We began with a nanobody of 119 residues that had no well-defined way of sitting on its target, a bacterial DUF4160 domain-containing protein. The structures and outcomes here were all computed, so take them as likely but unmeasured.

Our target: MPTIMRFSTSRLTIYPNEHGLPHFHLEFIDGDRCSVAIETLEILVGEVNPPKKMAEAIKWAVENQALLFAKWEEITR

Our starting binder: QVQLQESGGGLVQAGGSLRLSCAASGFIDDLLSMGWYRQAPGKEREFVAAIFSTGVTRYADSVKGRFTISRDNAKNTVYLQMNSLKPEDTAVYYCAALIIPGDAYERYWGQGTQVTVSS

The predicted pose of the binder on its target:
Amino acid sequence: MPTIMRFSTSRLTIYPNEHGLPHFHLEFIDGDRCSVAIETLEILVGEVNPPKKMAEAIKWAVENQALLFAKWEEITR
Amino acid sequence: QVQLQESGGGLVQAGGSLRLSCAASGFIDDLLSMGWYRQAPGKEREFVAAIFSTGVTRYADSVKGRFTISRDNAKNTVYLQMNSLKPEDTAVYYCAALIIPGDAYERYWGQGTQVTVSS
């Protein structure tokens, strides 16, 4: 699985064979999951409760948007 | 507890310009991004532009070169300068803010402001 980054309670993954808006998935140790648009950092699908669990991953994502776009292009060609 | 107030919408002829403003108020620790989305009748809300705490700006392809987002950090206010407007830009424009970290990954929305571009 192309895990891009691991966080204290979640992991950030970009899957192959995806299309549409560039996005990544967040998967939490408690089973919550969502997809997030790289360009906007908006949740596209899924719910995460409480929302504060997303903070570590999204803070990292905003600092690394260029890397995430590059990984999206590489992984989903 | 964040409130977003849009202003600047209205009726304009094709080829014209409008400037939207969005002021954020309340407790805005760690404002990550502010931006604009729009929704035309019968369509899904779509991304228009965003400015992030890093200074990075992003634009939908349909508005690149015509719209410019900017931010007054001292006032937590963003502006959307919309030039060369087309009838296809007609929509309700919503301000959005993302606030992280702290107690929430929270996305806040304004009430929207109507932009109507006549041919």

Residues are numbered sequentially along each chain, with no antibody scheme. Each round mutated the best binder so far, the incumbent.

## Round 1: CDR1 and CDR3

There was reason to expect that Leu32Gly with Tyr105Arg made binding weaker. One removed a hydrophobic side chain and the other added a charge, but neither design had a reliable placement to tell us which mattered. Both were dropped.

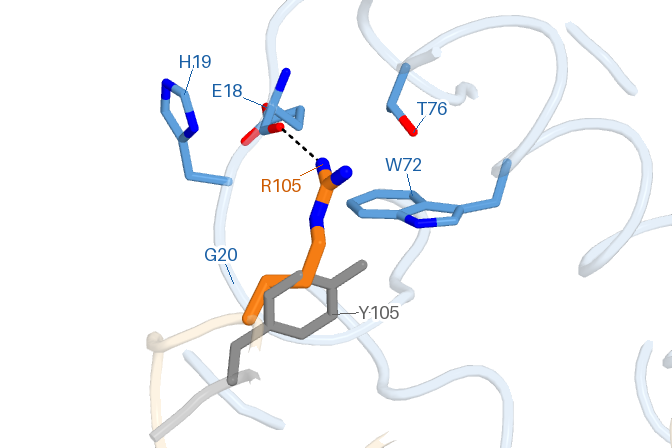
Tyr105Arg near target Glu18, His19 and Trp72, with the old binder overlaid on the new pose, the old side chain gray, the new orange and target residues blue. Dashes in these pictures mark polar contacts in a single prediction; the text follows the consensus of the predictions, so the two can differ.

## Round 2: Position 102

The Gly102Glu variant was predicted to keep roughly the incumbent's affinity. The new carboxylate in CDR3 found no lasting partner on the target, and glycine stayed.

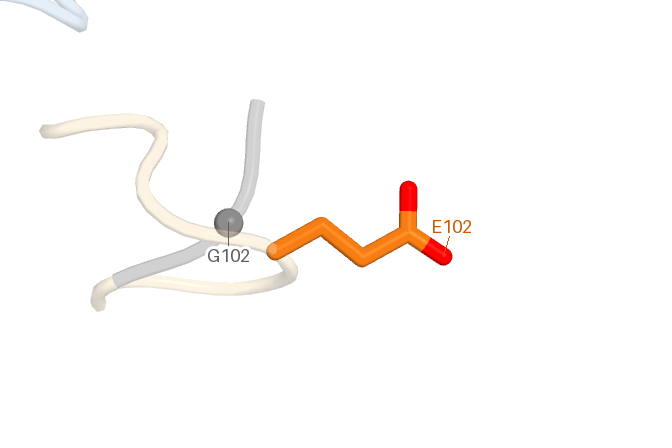
Gly102Glu, with no target residue near enough to draw.

## Round 3: Position 101

For Pro101Phe, little effect on affinity was expected. The ring offered CDR3 more hydrophobic surface but never consistently met the target, so proline remained.

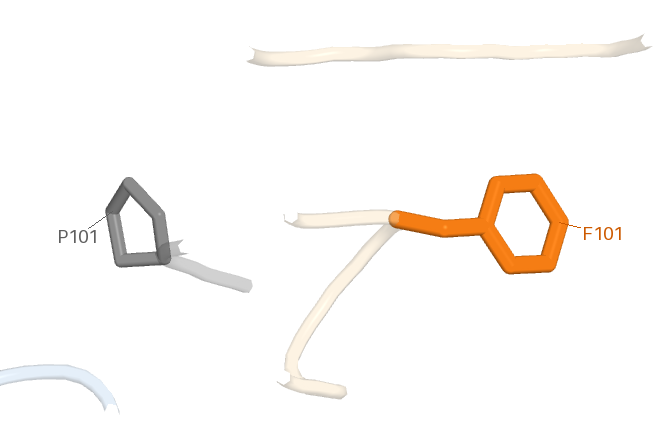
Pro101Phe, with the old binder overlaid on the new pose and no target residue nearby.

## Round 4: Position 105

Tyr105Ile probably left predicted binding about as tight as before. With either the aromatic or the aliphatic side chain, the binder's placement was uncertain. The incumbent stood.

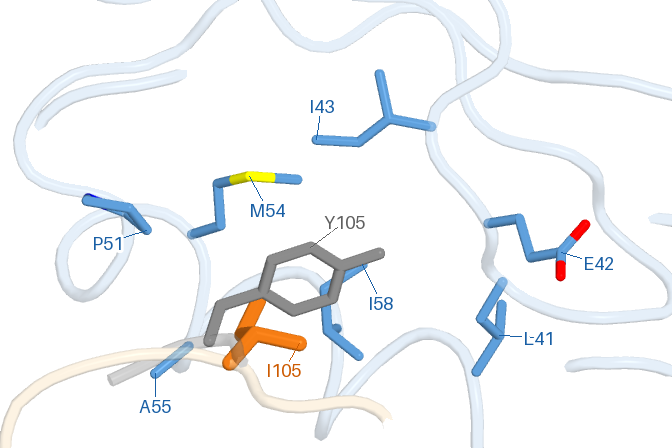
Tyr105Ile near target Met54, Ala55 and Ile58.

## Round 5: CDR1 and CDR3

With Leu32Tyr, Asp103Ile and Glu106Ser, the modelled interface was likely worse than the incumbent's. CDR1 gained a ring and CDR3 shed two negative charges, but there were no trustworthy contacts to explain the decline. None was kept.

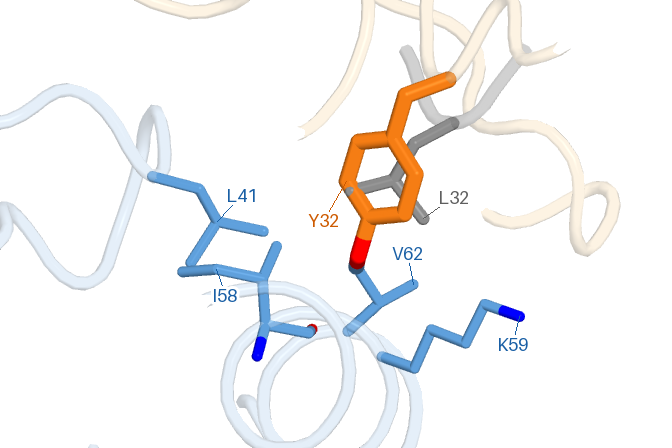
Leu32Tyr near target Ile58, Lys59 and Val62.

## Round 6: Position 54

We had reason to expect weaker binding from Thr54Val, in CDR2. It replaced a hydroxyl with a methyl at nearly constant size, so the hydroxyl may have mattered, although neither design docked convincingly. Threonine stayed.

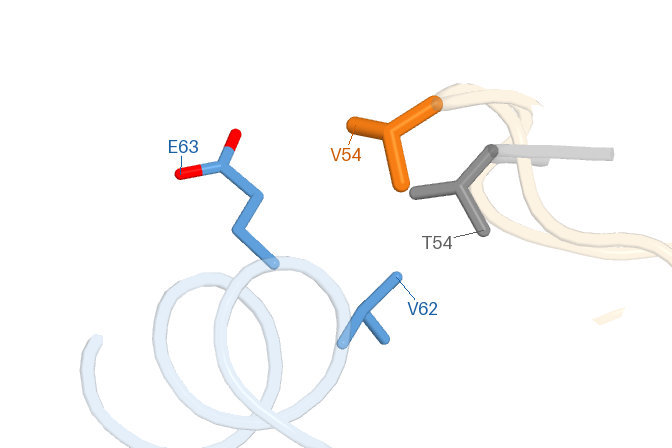
Thr54Val beside target Val62 and Glu63.

## Round 7: Position 105

The Tyr105Val variant was predicted to gain affinity, and it became the incumbent. Now the binder had a definite seat, with Val105 against the target's helical Met54, Ala55 and Ile58. A compact nonpolar side chain plausibly suited that hydrophobic patch, though the contacts did not explain why the similar isoleucine had not helped.

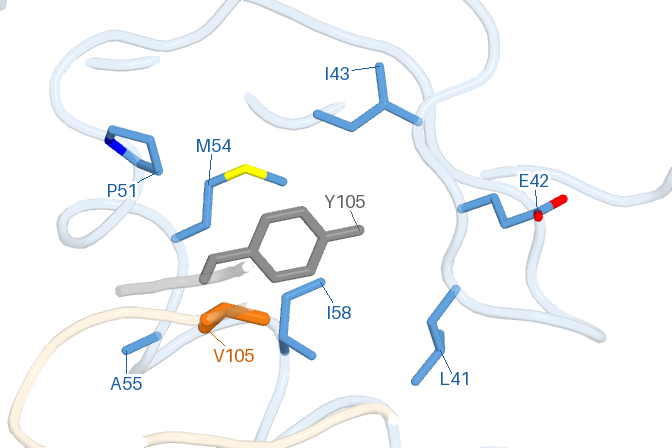
Tyr105Val beside target Met54, Ala55 and Ile58.

## Round 8: Position 107

The predicted effect of Arg107His on affinity was severely detrimental. This CDR3 arginine had hydrogen-bonded to the backbone of Thr40, in a target loop, and with histidine the binder lost its clear placement. Histidine, shorter and mostly neutral, perhaps could not supply that bond. Arginine stayed.

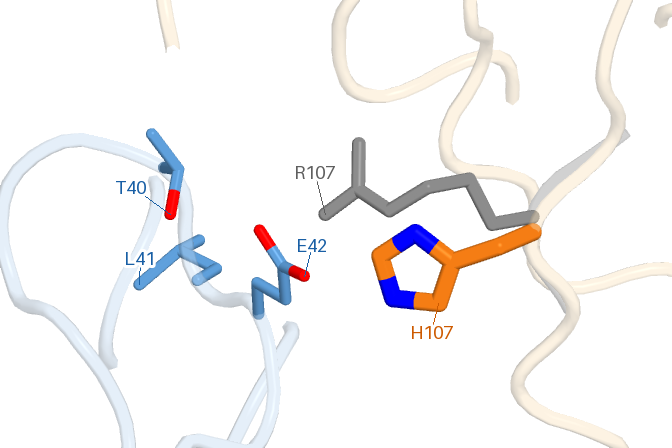
Arg107His near target Thr40, Leu41 and Glu42.

## Round 9: CDR2

Together, Phe52Gln, Thr54Tyr and Arg58Asn probably left the modelled binder holding far less tightly, and we dropped them. Phe52 had rested on target Leu41, Val62 and Gln65, and Thr54 on Val62. Arg58 had lain against target Glu39 and Phe69, forming a salt bridge with the glutamate. No reliable pose survived, and we could not single out one mutation.

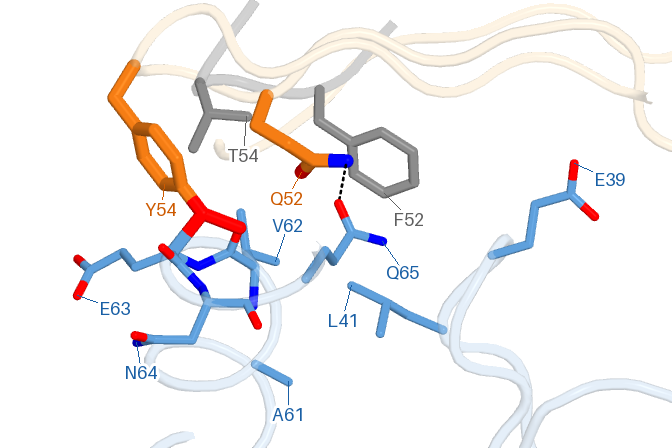
Phe52Gln and Thr54Tyr near target Leu41, Val62 and Gln65.

## Round 10: CDR2 and CDR3

With Phe52Tyr and Arg107Thr, the computed interface was likely far worse than the incumbent's, and both were discarded. The docking became uncertain. A hydroxyl may have been unwelcome beside target Leu41 and Val62, or threonine too short to reach the target's Thr40 backbone, or both.

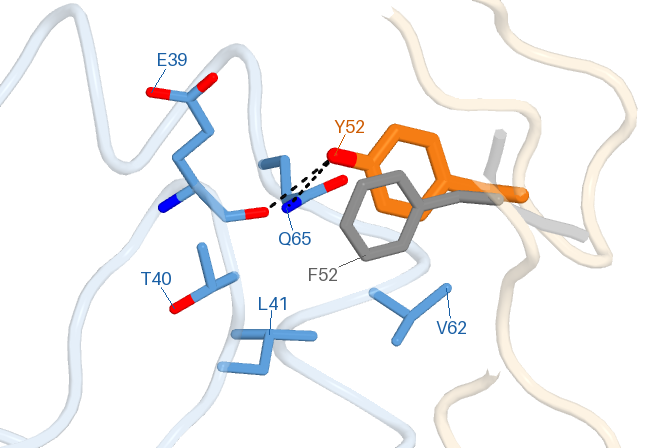
Phe52Tyr near target Leu41, Val62 and Gln65.

## Round 11: CDR2

There was reason to expect that Phe52Gln with Arg58Ala made binding much weaker. The pair removed both the ring on the target's hydrophobic surface and the salt bridge to its Glu39, and the binder no longer settled. Either loss could have been responsible, and the incumbent stood.

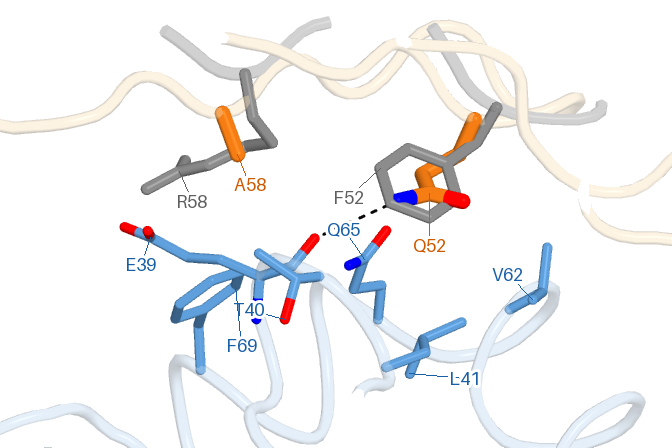
Phe52Gln and Arg58Ala near target Glu39, Leu41, Val62 and Phe69.

## Round 12: Position 104

The Ala104Ser variant was expected to retain about the same affinity. Either side chain only grazed target Lys52, so the hydroxyl apparently added little. The binder's Val105 also slipped off target Ile58. We kept alanine.

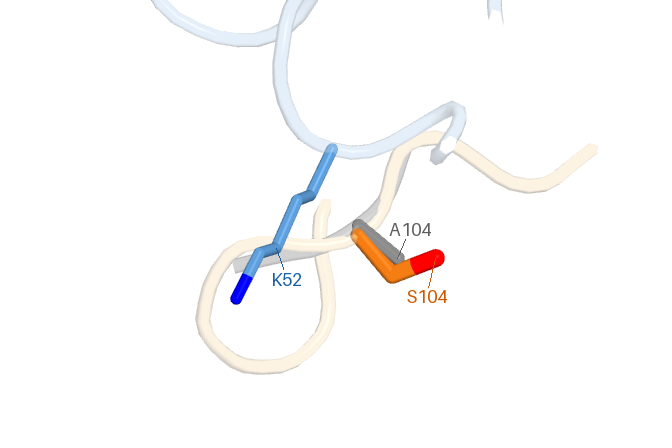
Ala104Ser beside target Lys52.

## Round 13: CDR2

For Ser53Asp with Arg58Tyr, the computed effect on affinity was strongly detrimental. Ser53 had merely brushed target Val62, while Arg58 had paired with target Glu39. The variant had no dependable pose and was dropped. Adding an acid while removing a positive charge may have suited this glutamate-bearing surface poorly.

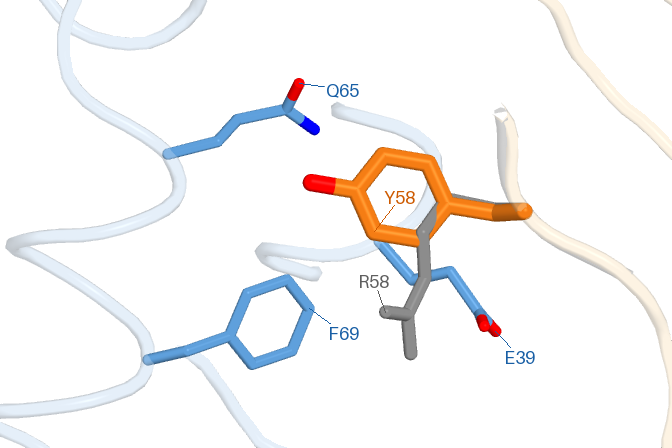
Arg58Tyr near target Glu39, Gln65 and Phe69, with the variant overlaid on the earlier pose.

## Round 14: Position 102

Gly102Arg probably tightened binding in the prediction, and it was carried forward. Neither residue touched the target consistently, and the binder's Asp103 lost contact with target Lys52, so the contacts did not explain the gain.

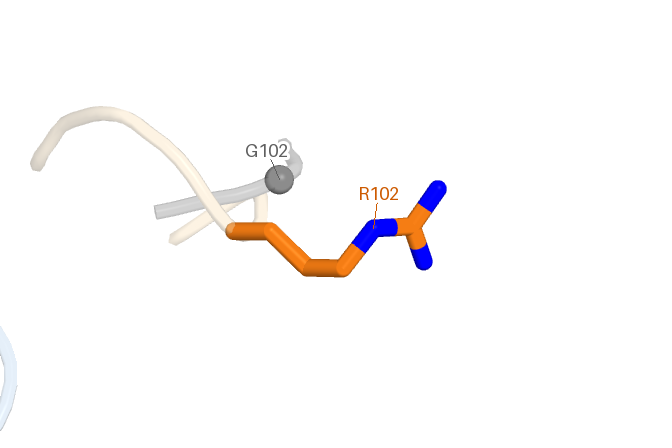
Gly102Arg, with no target residue within drawing distance.

## Round 15: CDR2 and CDR3

With Thr54Ser and Ala104Asp, the predicted interface was likely better than the incumbent's, and both were kept. Serine only skimmed target Val62 and Glu63, where threonine had packed, and position 104 shifted its faint contact from target Lys52 to Pro51.

Elsewhere, the binder's Phe52 reached target Thr40, and its Pro101 took over target Met54 and Ala55 as Val105 left the hydrophobic patch. That rearrangement may have helped, but neither mutation could be credited alone.

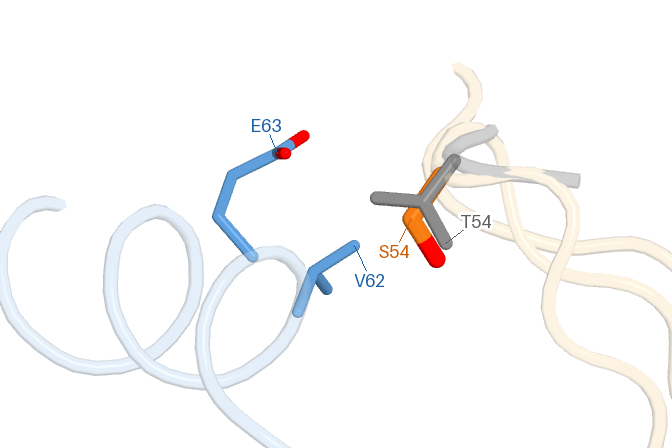
Thr54Ser beside target Val62 and Glu63.

## Round 16: CDR1 and CDR3

We had reason to expect that Asp30Glu, Pro101Thr and Val105Leu together made binding stronger, and all three entered the incumbent. Asp30 had lacked a steady partner, whereas glutamate, one carbon longer, formed a salt bridge with target Lys59. Position 101 gave up target Met54, Ala55 and Ile58, while Leu105 picked up Met54 and Ile58. Extra reach at 30 and 105 plausibly helped, though neither was tested alone.

The binder's Ser54 also gained a hydrogen bond to the backbone of target Val62, and its Leu32 moved from Val62 to Lys59. Its Leu98 and Ile100 let go of target Leu41 and Ala55, respectively.

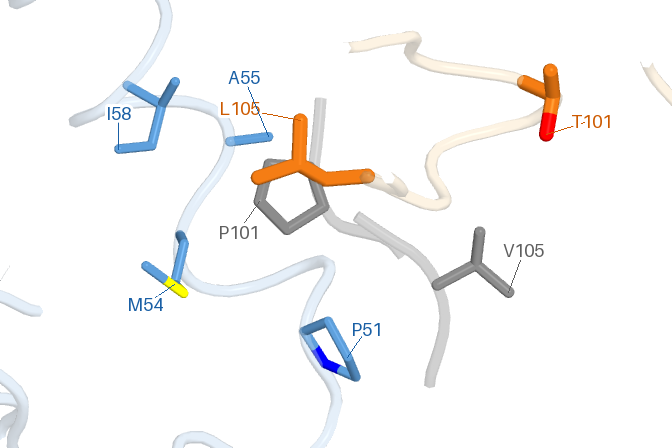
Pro101Thr and Val105Leu near target Met54, Ala55 and Ile58, with the old binder overlaid on the new pose.

## Round 17: Position 107

The Arg107Tyr variant was predicted to lose affinity. Arginine had hydrogen-bonded to the backbone of target Thr40 and Leu41. Tyrosine kept the Thr40 bond and leaned on target Glu42, while the binder's Leu105 traded target Met54 for Ala55. Losing the Leu41 bond, or the positive charge beside an acidic loop, may have been the cost. Arginine remained.

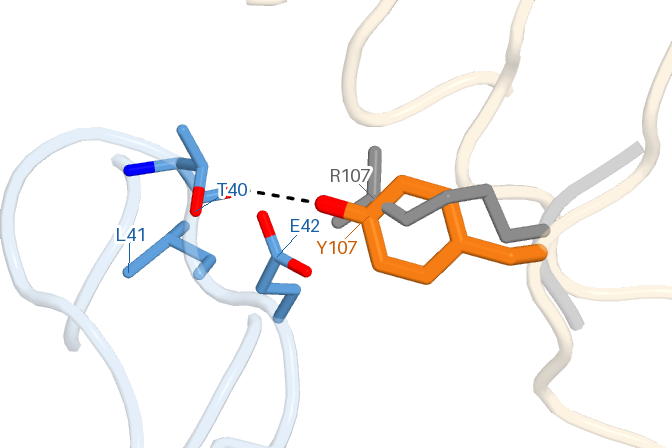
Arg107Tyr beside target Thr40, Leu41 and Glu42.

## Round 18: CDR2 and CDR3

The expected effect of Ser54Thr with Arg107Trp on affinity was detrimental, and neither was kept. Threonine lay against target Val62 and Glu63, and tryptophan against Glu42, but both positions lost their hydrogen bonds to the target backbone. The binder's Phe52 also came off Val62. Added bulk seemed a poor substitute for those bonds.

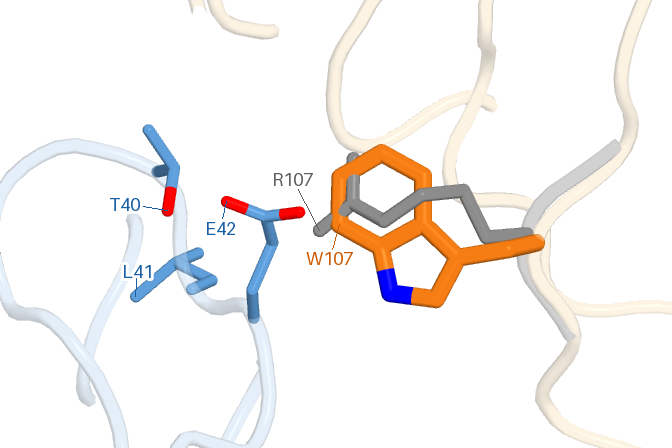
Arg107Trp beside target Thr40, Leu41 and Glu42.

## Round 19: CDR2 and CDR3

Arg58Asn with Glu106Gly probably left the modelled binder holding more tightly, and both were adopted. Asparagine gave up the contact with target Phe69 and the salt bridge to Glu39, but stayed against that glutamate and hydrogen-bonded to its backbone. Position 106 made no lasting contact before or after.

Meanwhile, the backbones of binder Thr101 and Arg102 gained hydrogen bonds to target Lys52, and Arg107 settled against target Glu42. Glycine may have let CDR3 relax, but the two effects were not separated. Recall that Arg58Asn had also been in the losing set of round 9: a combination's outcome need not belong to every member.

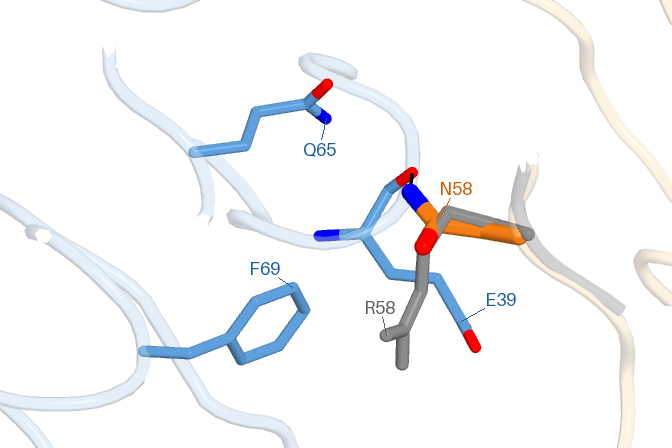
Arg58Asn near target Glu39, Gln65 and Phe69.

## Where we arrived

That variant was the best overall, with a confidently modelled interface and far better predicted binding than the start. It carried Asp30Glu, Thr54Ser, Arg58Asn, Pro101Thr, Gly102Arg, Ala104Asp, Tyr105Leu and Glu106Gly.

Our final binder: QVQLQESGGGLVQAGGSLRLSCAASGFIDELLSMGWYRQAPGKEREFVAAIFSSGVTNYADSVKGRFTISRDNAKNTVYLQMNSLKPEDTAVYYCAALIITRDDLGRYWGQGTQVTVSS

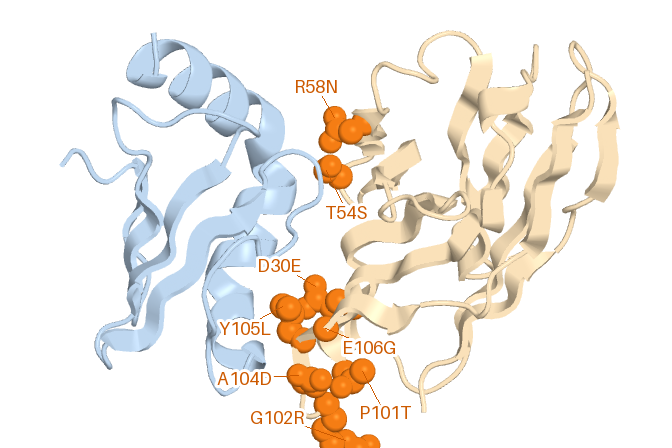
The whole final complex, with the target pale blue, the binder pale orange and side chains that differ from the start as orange spheres.

So what did this target want? Along its loop from Glu39 to Glu42, the predictions favored hydrogen bonds to the backbone, supplied by the binder's Arg107 and Asn58. The framework helped, with Tyr37 bonding to target Glu42 and Phe47 covering Glu39 and Thr40.

On the target's helical surface, they favored an aliphatic residue at binder position 105, finally leucine against Ala55 and Ile58, and phenylalanine at 52, spanning from the loop to Val62 and Gln65. Around these sat a small hydroxyl side chain at 54, a glutamate at 30 reaching target Lys59, nonpolar Leu32 and Ile100 against that same lysine, and a CDR3 backbone able to bond with target Lys52.

The predictions argued against replacing Arg107, making position 54 nonpolar and, on evidence from combined mutations only, putting more polar residues at 52 or alanine or tyrosine at 58.